Side-chain requirements of a nanobody designed against a helix-turn-helix protein

The site considered here, on a helix-turn-helix protein from Williamwhitmania taraxaci, poses a problem of mixed chemistry. Its helices and loops present charged, polar and nonpolar groups close together, so a binder has to cover hydrophobic surface without stranding the polar groups that it takes out of water.

The target sequence, possibly one domain of the protein, is: MLNKVNYSFLLTENMNIGSKITELRKTQSWSQADLAEKIQASRVIVGKYERNEAAPSIDIAKKIADAFGISLDYLDISVILCHLFR

The starting design, a nanobody (VHH) of 115 residues, is: QVQLQESGGGLVQAGGSLRLSCAASGSVPSYYSLTWYRQAPGKQREWVATMLGSGSTTYASSVEGRFTLSRDNAKNTVYLQMNSLKPEDTAVYYCNLVAGISSYWGQGTQVTVSS

Structure prediction before any mutation:
């Protein structure tokens, strides 16, 4: 369900996938290194994803979603909606 | 509301094994990630292992090959099998369940490994 809470969270401050990763990570009080450990990636590449300097592959995006306990569809729909409203 | 309870800690000799349990109760989400952390006195909390929402597992280098995560969905319980224990593994072990913006912590279970 893409309820009002999900839309409010997703539309905050031009939420692209990098910004969403940052907000989810900060909500969990995780450092970039903490997220990197959970998904078997480097801290450097996580930083690049968050700053939109690189795009995660579909496989990496799924691991990121899994680390936050959300589905990839939920994350993808949110990114698409943010872009559509730009 | 989700409550987490760790169990299975105790005193064990070096080289021994323990199995920790993290049992979830209440409105347990169907999809979540679960992480074990540990903290020794006077030290920062350390990441140990994570079971991703998919069921895939990742481990800290210090425990890889010795510790194994598993899940019993019928009991809403995640296990940490700890083999070849070392005095350096002595800590309070905590489980943390993450689902979206929600995060829940257990109270911890003491593991003491004697030489």
């Amino acid at each position: 369900m893409l309820n009002k809470v999900n839309y409010s969270f997703l539309l905050t401050e031009n939420m692209n996938i990098g910004s969403k990763i940052t907000e989810l990570r900060k909500t969990q009080s995780w450092s970039q290194a903490d997220l990197a450990e959970k998904i078997q990636a480097s801290r450097v590449i996580v930083g690049k994803y968050e700053r939109n300097e690189a795009a995660p592959s579909i496989d990496i995006a799924k691991k990121i979603a899994d680390a936050f306990g959300i589905s990839l569809d939920y994350l993808d729909i949110s990114v698409i909606l943010c872009h559509l409203f730009r | 509301q989700v409550q987490l309870q760790e169990s299975g800690g105790g005193l064990v000799q070096a080289g021994g094994s323990l199995r920790l349990s993290c049992a979830a109760s209440g409105s347990v989400p169907s999809y979540y990630s679960l992480t074990w952390y540990r903290q020794a006195p006077g030290k920062q909390r350390e990441w140990v292992a994570t079971m991703l929402g998919s069921g895939s597992t990742t481990y800290a280098s210090s425990v890889e090959g010795r510790f194994t995560l598993s899940r019993d969905n019928a009991k809403n319980t995640v296990y940490l099998q700890m083999n070849s224990l070392k005095p350096e593994d002595t800590a309070v072990y905590y489980c943390n369940l993450v689902a979206g913006i929600s995060s829940y912590w257990g109270q911890g279970t003491q593991v003491t490994v004697s030489s």

Numbering runs sequentially along each chain and follows no antibody scheme. All structures and effects come from computational prediction, with nothing measured in the laboratory. Each candidate carries mutations in the binder and is compared with the baseline, the best design up to that point.

The candidate S33T+T58S ranks far lower than the starting design. In the baseline, binder Ser33 lies against target Ala67 and hydrogen-bonds to its backbone, while binder Thr58 bonds to the backbone of target Lys38 and rests on Lys38 and Gln40. The candidate cannot be placed reliably on the target. Both hydroxyls survive, which suggests that adding a methyl group at 33, removing one at 58, or both upsets the fit.

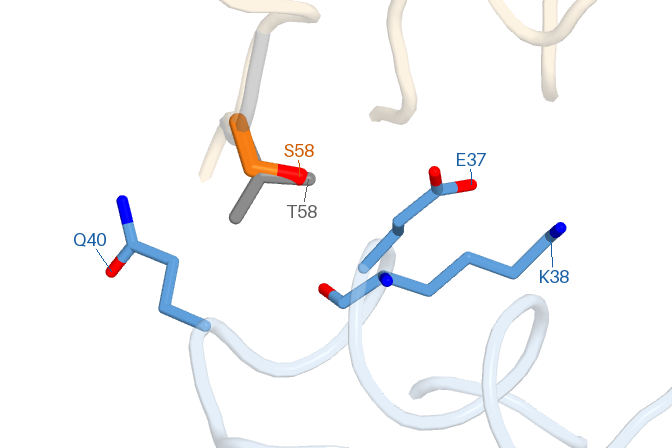
T58S is overlaid on the baseline pose, with the old side chain gray, the new one orange and target Glu37, Lys38 and Gln40 blue. Dashes in these pictures mark polar contacts in a single prediction; only those that persist from model to model count as bonds in the text.

With S33R+G100Y, predicted binding is greatly reduced. Binder Gly100, in CDR3, uses its backbone to hydrogen-bond to target Gln28 and to the backbone of Phe68. No dependable complex emerges after mutation. Large side chains may block the close approach that Ser33 and Gly100 allow, although either mutation could be responsible.

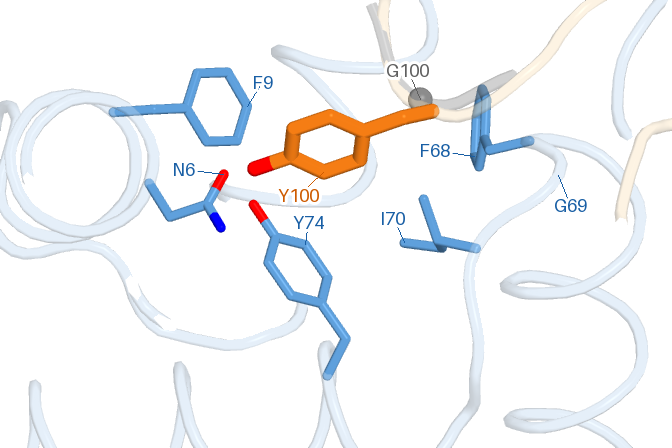
G100Y is overlaid on the baseline pose near target Phe68, Gly69, Ile70 and Tyr74.

Y32H+G53A is predicted to be helpful and becomes the baseline. Binder residue 32 only grazes target Gly69, whether tyrosine or histidine. Binder Ala53 keeps the glycine's backbone-to-backbone hydrogen bond with target Asp66 and adds packing against that residue. The extra methyl group is a plausible source of the gain, but the two mutations are not separated.

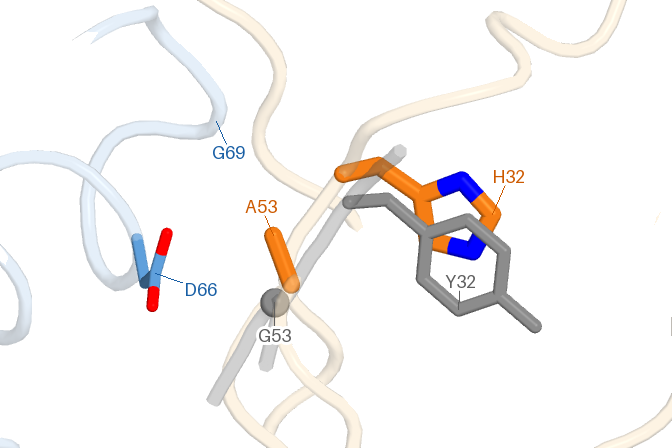
Y32H+G53A is shown with target Asp66 and Gly69.

Y31R+S103L ranks far lower. Baseline Tyr31 hydrogen-bonds to target Lys62 and Asp66 and lies over loop residues Gly69 and Ile70, and binder Ser103 bonds to target Gln28. The candidate's placement is uncertain. Arginine may be a poor substitute for a ring on that loop, and leucine has no hydroxyl to offer Gln28.

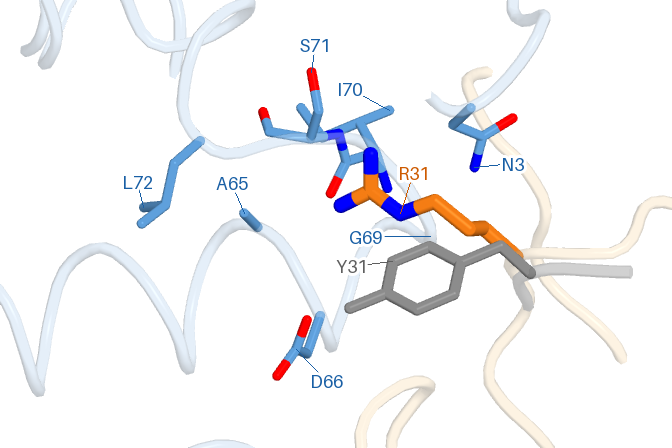
Y31R is overlaid on the baseline pose near target Asp66, Gly69, Ile70 and Ser71.

T58Y is predicted to be very harmful. The binder loses the threonine that bonds to the backbone of target Lys38 and fits against Lys38 and Gln40, and no clear binding mode remains. Tyrosine carries its hydroxyl much farther out, so it probably cannot reproduce the bond, and its ring may crowd the site.

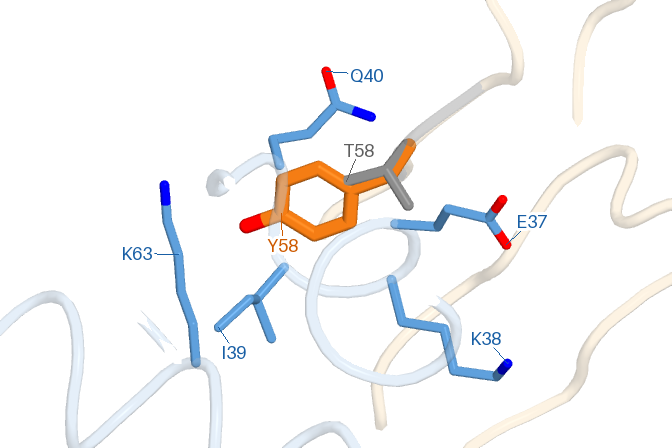
T58Y is overlaid on the baseline pose near target Glu37, Lys38 and Gln40.

Predicted binding is sharply reduced by Y31E. The tyrosine's contacts with target Lys62, Asp66, Gly69 and Ile70 give way to a complex too uncertain to interpret. A likely explanation is that glutamate covers the loop poorly and brings negative charge near target Asp66.

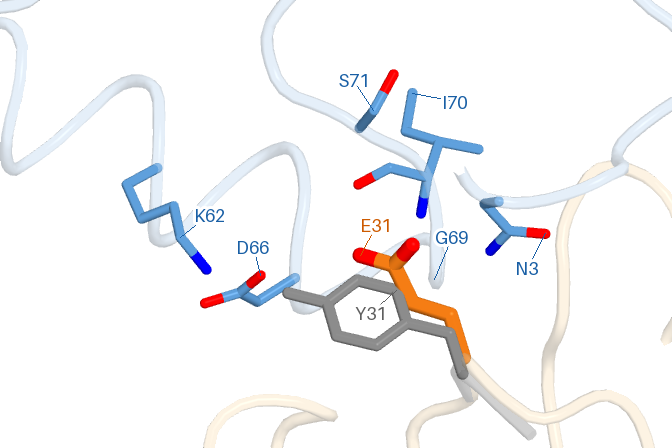
Y31E is overlaid on the baseline pose near target Lys62, Asp66, Gly69 and Ile70.

A99S ranks higher and is carried forward. Binder residue 99, in CDR3, makes only marginal contact with target Phe68 and Gly69 both before and after mutation, so the contacts do not explain the gain.

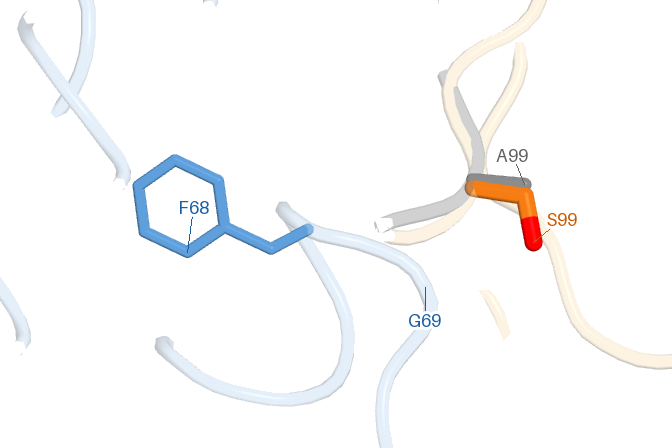
A99S is shown with target Phe68 and Gly69.

S33K+I101Q is predicted to be strongly harmful. Baseline Ser33 bonds to the backbone of target Ala67, and binder Ile101 leans on target Thr27, whereas the candidate has no reliable orientation. Lysine may be too long for the first site and glutamine too polar for the second, but their shares of the loss are unknown.

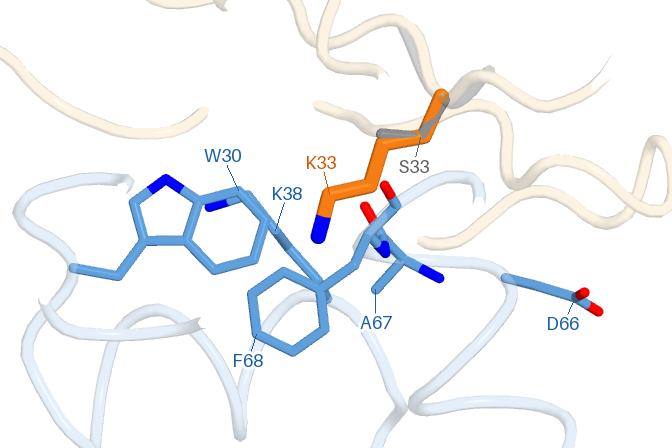
S33K is overlaid on the baseline pose near target Trp30, Lys38, Ala67 and Phe68.

With Y31L+S54N, predicted binding is improved, and both mutations enter the baseline. Binder Leu31 gives up the tyrosine's hydrogen bonds to target Lys62 and Asp66 but extends its packing from Gly69 and Ile70 to Ser71. Binder Ser54 scarcely reaches target Lys62 and Asp66 in the preceding baseline, whereas Asn54 both lies against Asp66 and hydrogen-bonds to it. The pair appears to divide the work, with a hydrocarbon covering the loop and an amide serving the aspartate.

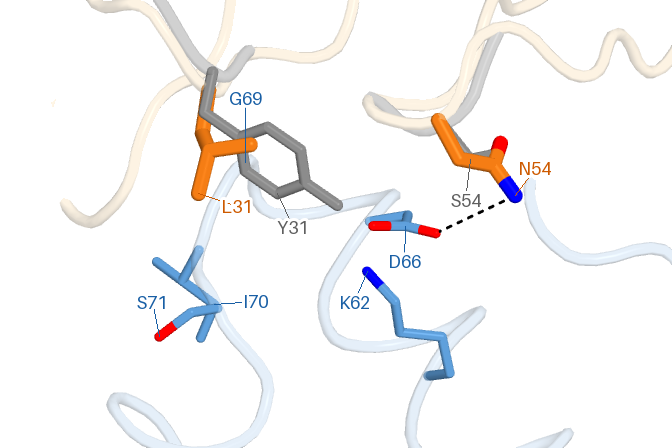
Y31L+S54N is shown with target Lys62, Asp66, Gly69, Ile70 and Ser71.

L52N+S102N ranks much lower. In the baseline, binder Leu52 covers target Asp66 and Ala67, and the backbone of binder Ser102 bonds to target Gln28. The new contacts cannot be assigned with confidence. Because a backbone bond can in principle survive a change of side chain, lost hydrophobic contact at 52 is the readier explanation, though it is not isolated here.

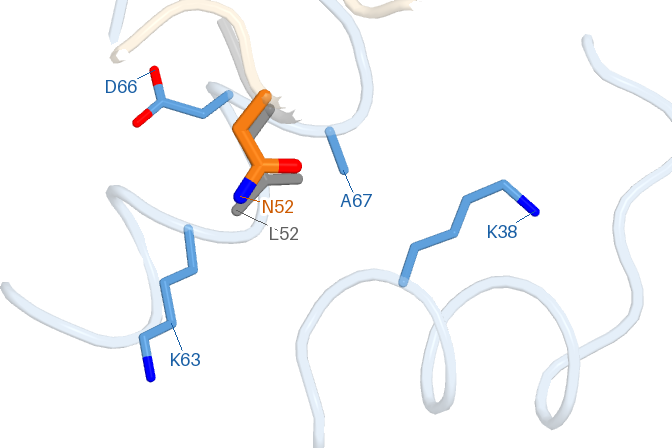
L52N is overlaid on the baseline pose near target Lys38, Lys63, Asp66 and Ala67.

For I101S+S102I, predicted binding is greatly reduced. Binder Ile101 and Ser102 engage target Thr27 and Gln28 respectively, and exchanging them leaves no trustworthy model of the complex. The composition of the loop is unchanged, so the position of its nonpolar side chain seems to matter.

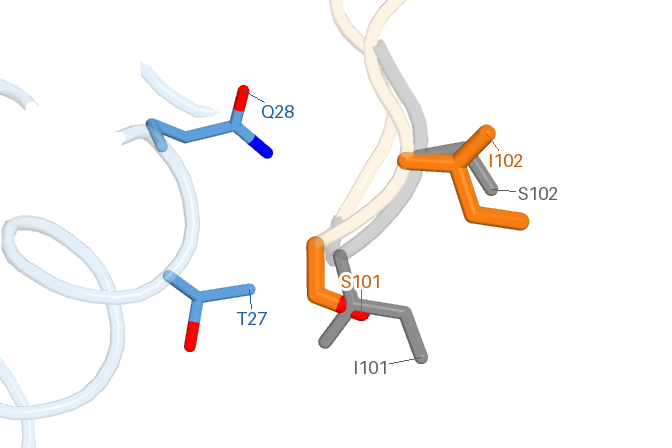
I101S+S102I is overlaid on the baseline pose near target Thr27 and Gln28.

G100V+S103D is predicted to be very harmful. Baseline Gly100 makes backbone bonds to target Gln28 and Phe68, while binder Ser103 now only brushes Gln28. The candidate finds no convincing fit. Valine, like tyrosine earlier, may deny the loop a shape or closeness that glycine permits, but the added charge at 103 could also contribute.

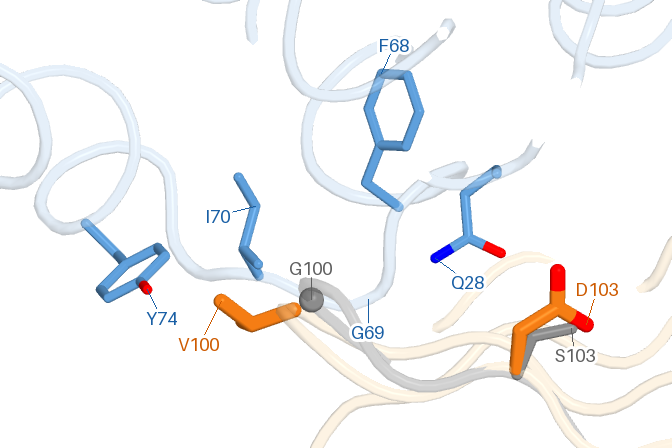
G100V+S103D is overlaid on the baseline pose near target Gln28, Phe68, Gly69 and Tyr74.

The reversion L31Y ranks lower. Binder Tyr31 regains a hydrogen bond to target Asp66 and still covers Gly69 and Ile70, but lacks the leucine's contact with Ser71. This isolates a preference for leucine when binder Asn54 is present, and suggests that fitting the loop is worth more than another bond to the aspartate.

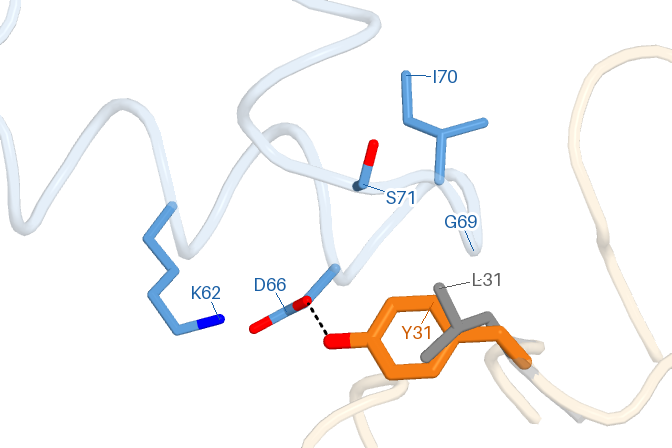
L31Y is shown with target Asp66, Gly69, Ile70 and Ser71.

Predicted binding is reduced with L31Y+H32Y. Binder Tyr31 again trades contact with target Ser71 for a bond to Asp66, and binder residue 32 stays at the fringe of target Gly69. Since L31Y alone also ranks lower, this result establishes no separate role for His32.

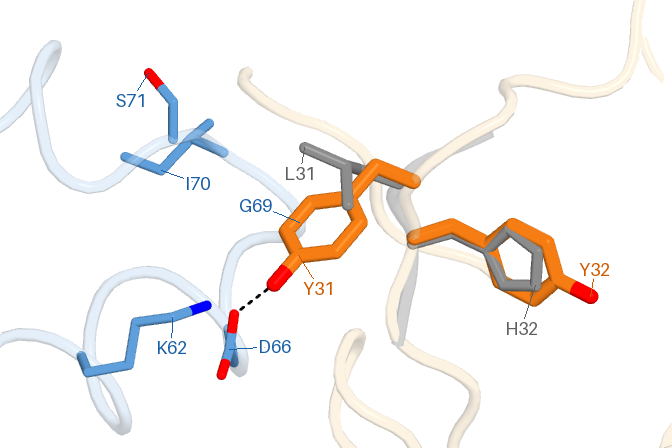
L31Y+H32Y is shown with target Asp66, Gly69, Ile70 and Ser71.

L52E ranks far lower. The binder loses the leucine that sits on target Asp66 and Ala67, and its placement becomes unreliable. Repulsion from the aspartate is plausible, but the candidate with neutral Asn52 also fares badly, and loss of nonpolar packing would fit both results.

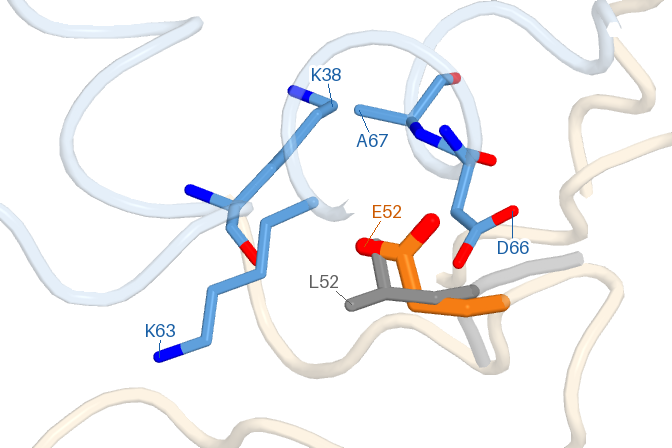
L52E is overlaid on the baseline pose near target Lys38, Lys63, Asp66 and Ala67.

I101T is predicted to be strongly harmful. Binder Ile101 rests against target Thr27, and with threonine the complex is poorly defined. Threonine keeps the branched shape but is shorter and more polar. Together with the serine and glutamine candidates, this points to a need for hydrocarbon bulk at 101.

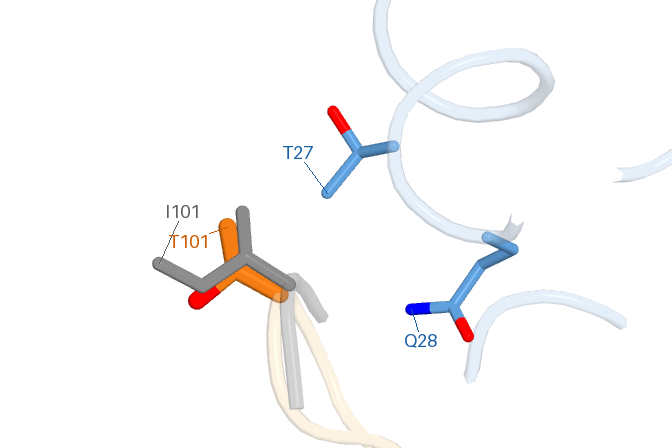
I101T is overlaid on the baseline pose near target Thr27 and Gln28.

With A53Y, predicted binding is greatly reduced. Binder Tyr53 still contacts target Asp66, but the backbone-to-backbone hydrogen bond made by both glycine and alanine is gone. The ring probably holds the two main chains apart where a methyl group fits.

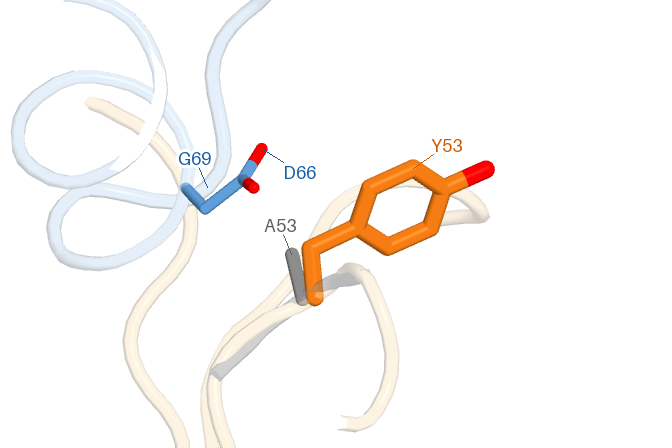
A53Y is shown with target Asp66 and Gly69.

S33G ranks far lower. It removes the binder hydroxyl that bonds to the backbone of target Ala67, and no reliable complex is obtained. Crowding cannot explain this loss, so the bond itself probably matters, although glycine may also loosen the loop. The threonine, arginine and lysine candidates, each with a second mutation, are consistent with a site that needs both a hydroxyl and small size.

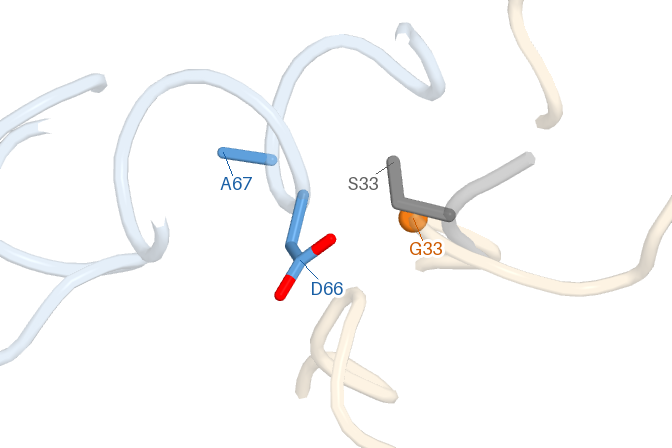
S33G is overlaid on the baseline pose near target Asp66 and Ala67.

The best design overall carries Y31L+Y32H+G53A+S54N+A99S. It ranks far higher than the starting design, and its interface is predicted with confidence.

Its sequence is: QVQLQESGGGLVQAGGSLRLSCAASGSVPSLHSLTWYRQAPGKQREWVATMLANGSTTYASSVEGRFTLSRDNAKNTVYLQMNSLKPEDTAVYYCNLVSGISSYWGQGTQVTVSS

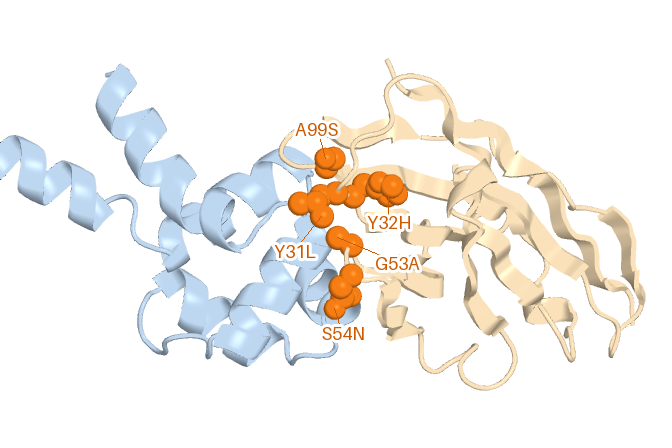
The final complex is shown with the target pale blue, the binder pale orange and the side chains that differ from the start as orange spheres.

The predictions favor a binder that closely follows the target from Asp66 to Ser71. In CDR1, this means leucine at 31 over target Gly69, Ile70 and Ser71, and serine at 33 bonded to the backbone of target Ala67. In CDR2, it means nonpolar leucine at 52, a small residue such as alanine at 53 and, less certainly, asparagine at 54, all gathered around target Asp66. Binder Thr58 supplies a short hydroxyl side chain to the backbone of target Lys38, a residue also contacted by binder Thr35, Tyr37, Trp47 and Thr50, which are untested.

In CDR3, the predictions favor isoleucine at 101 against target Thr27, serine at 99 for reasons that remain unclear, and probably glycine at 100. The backbones of binder Gly100 and Ser102 bond to target Gln28, and the untested binder Val98 lies on target Gln28, Trp30 and Phe68. The changes to avoid, by the same predictions, are charge at binder position 31, polar or acidic replacements for Leu52, polar replacements for Ile101, large rings at 53 or 58, and either enlarging or removing the side chain of Ser33.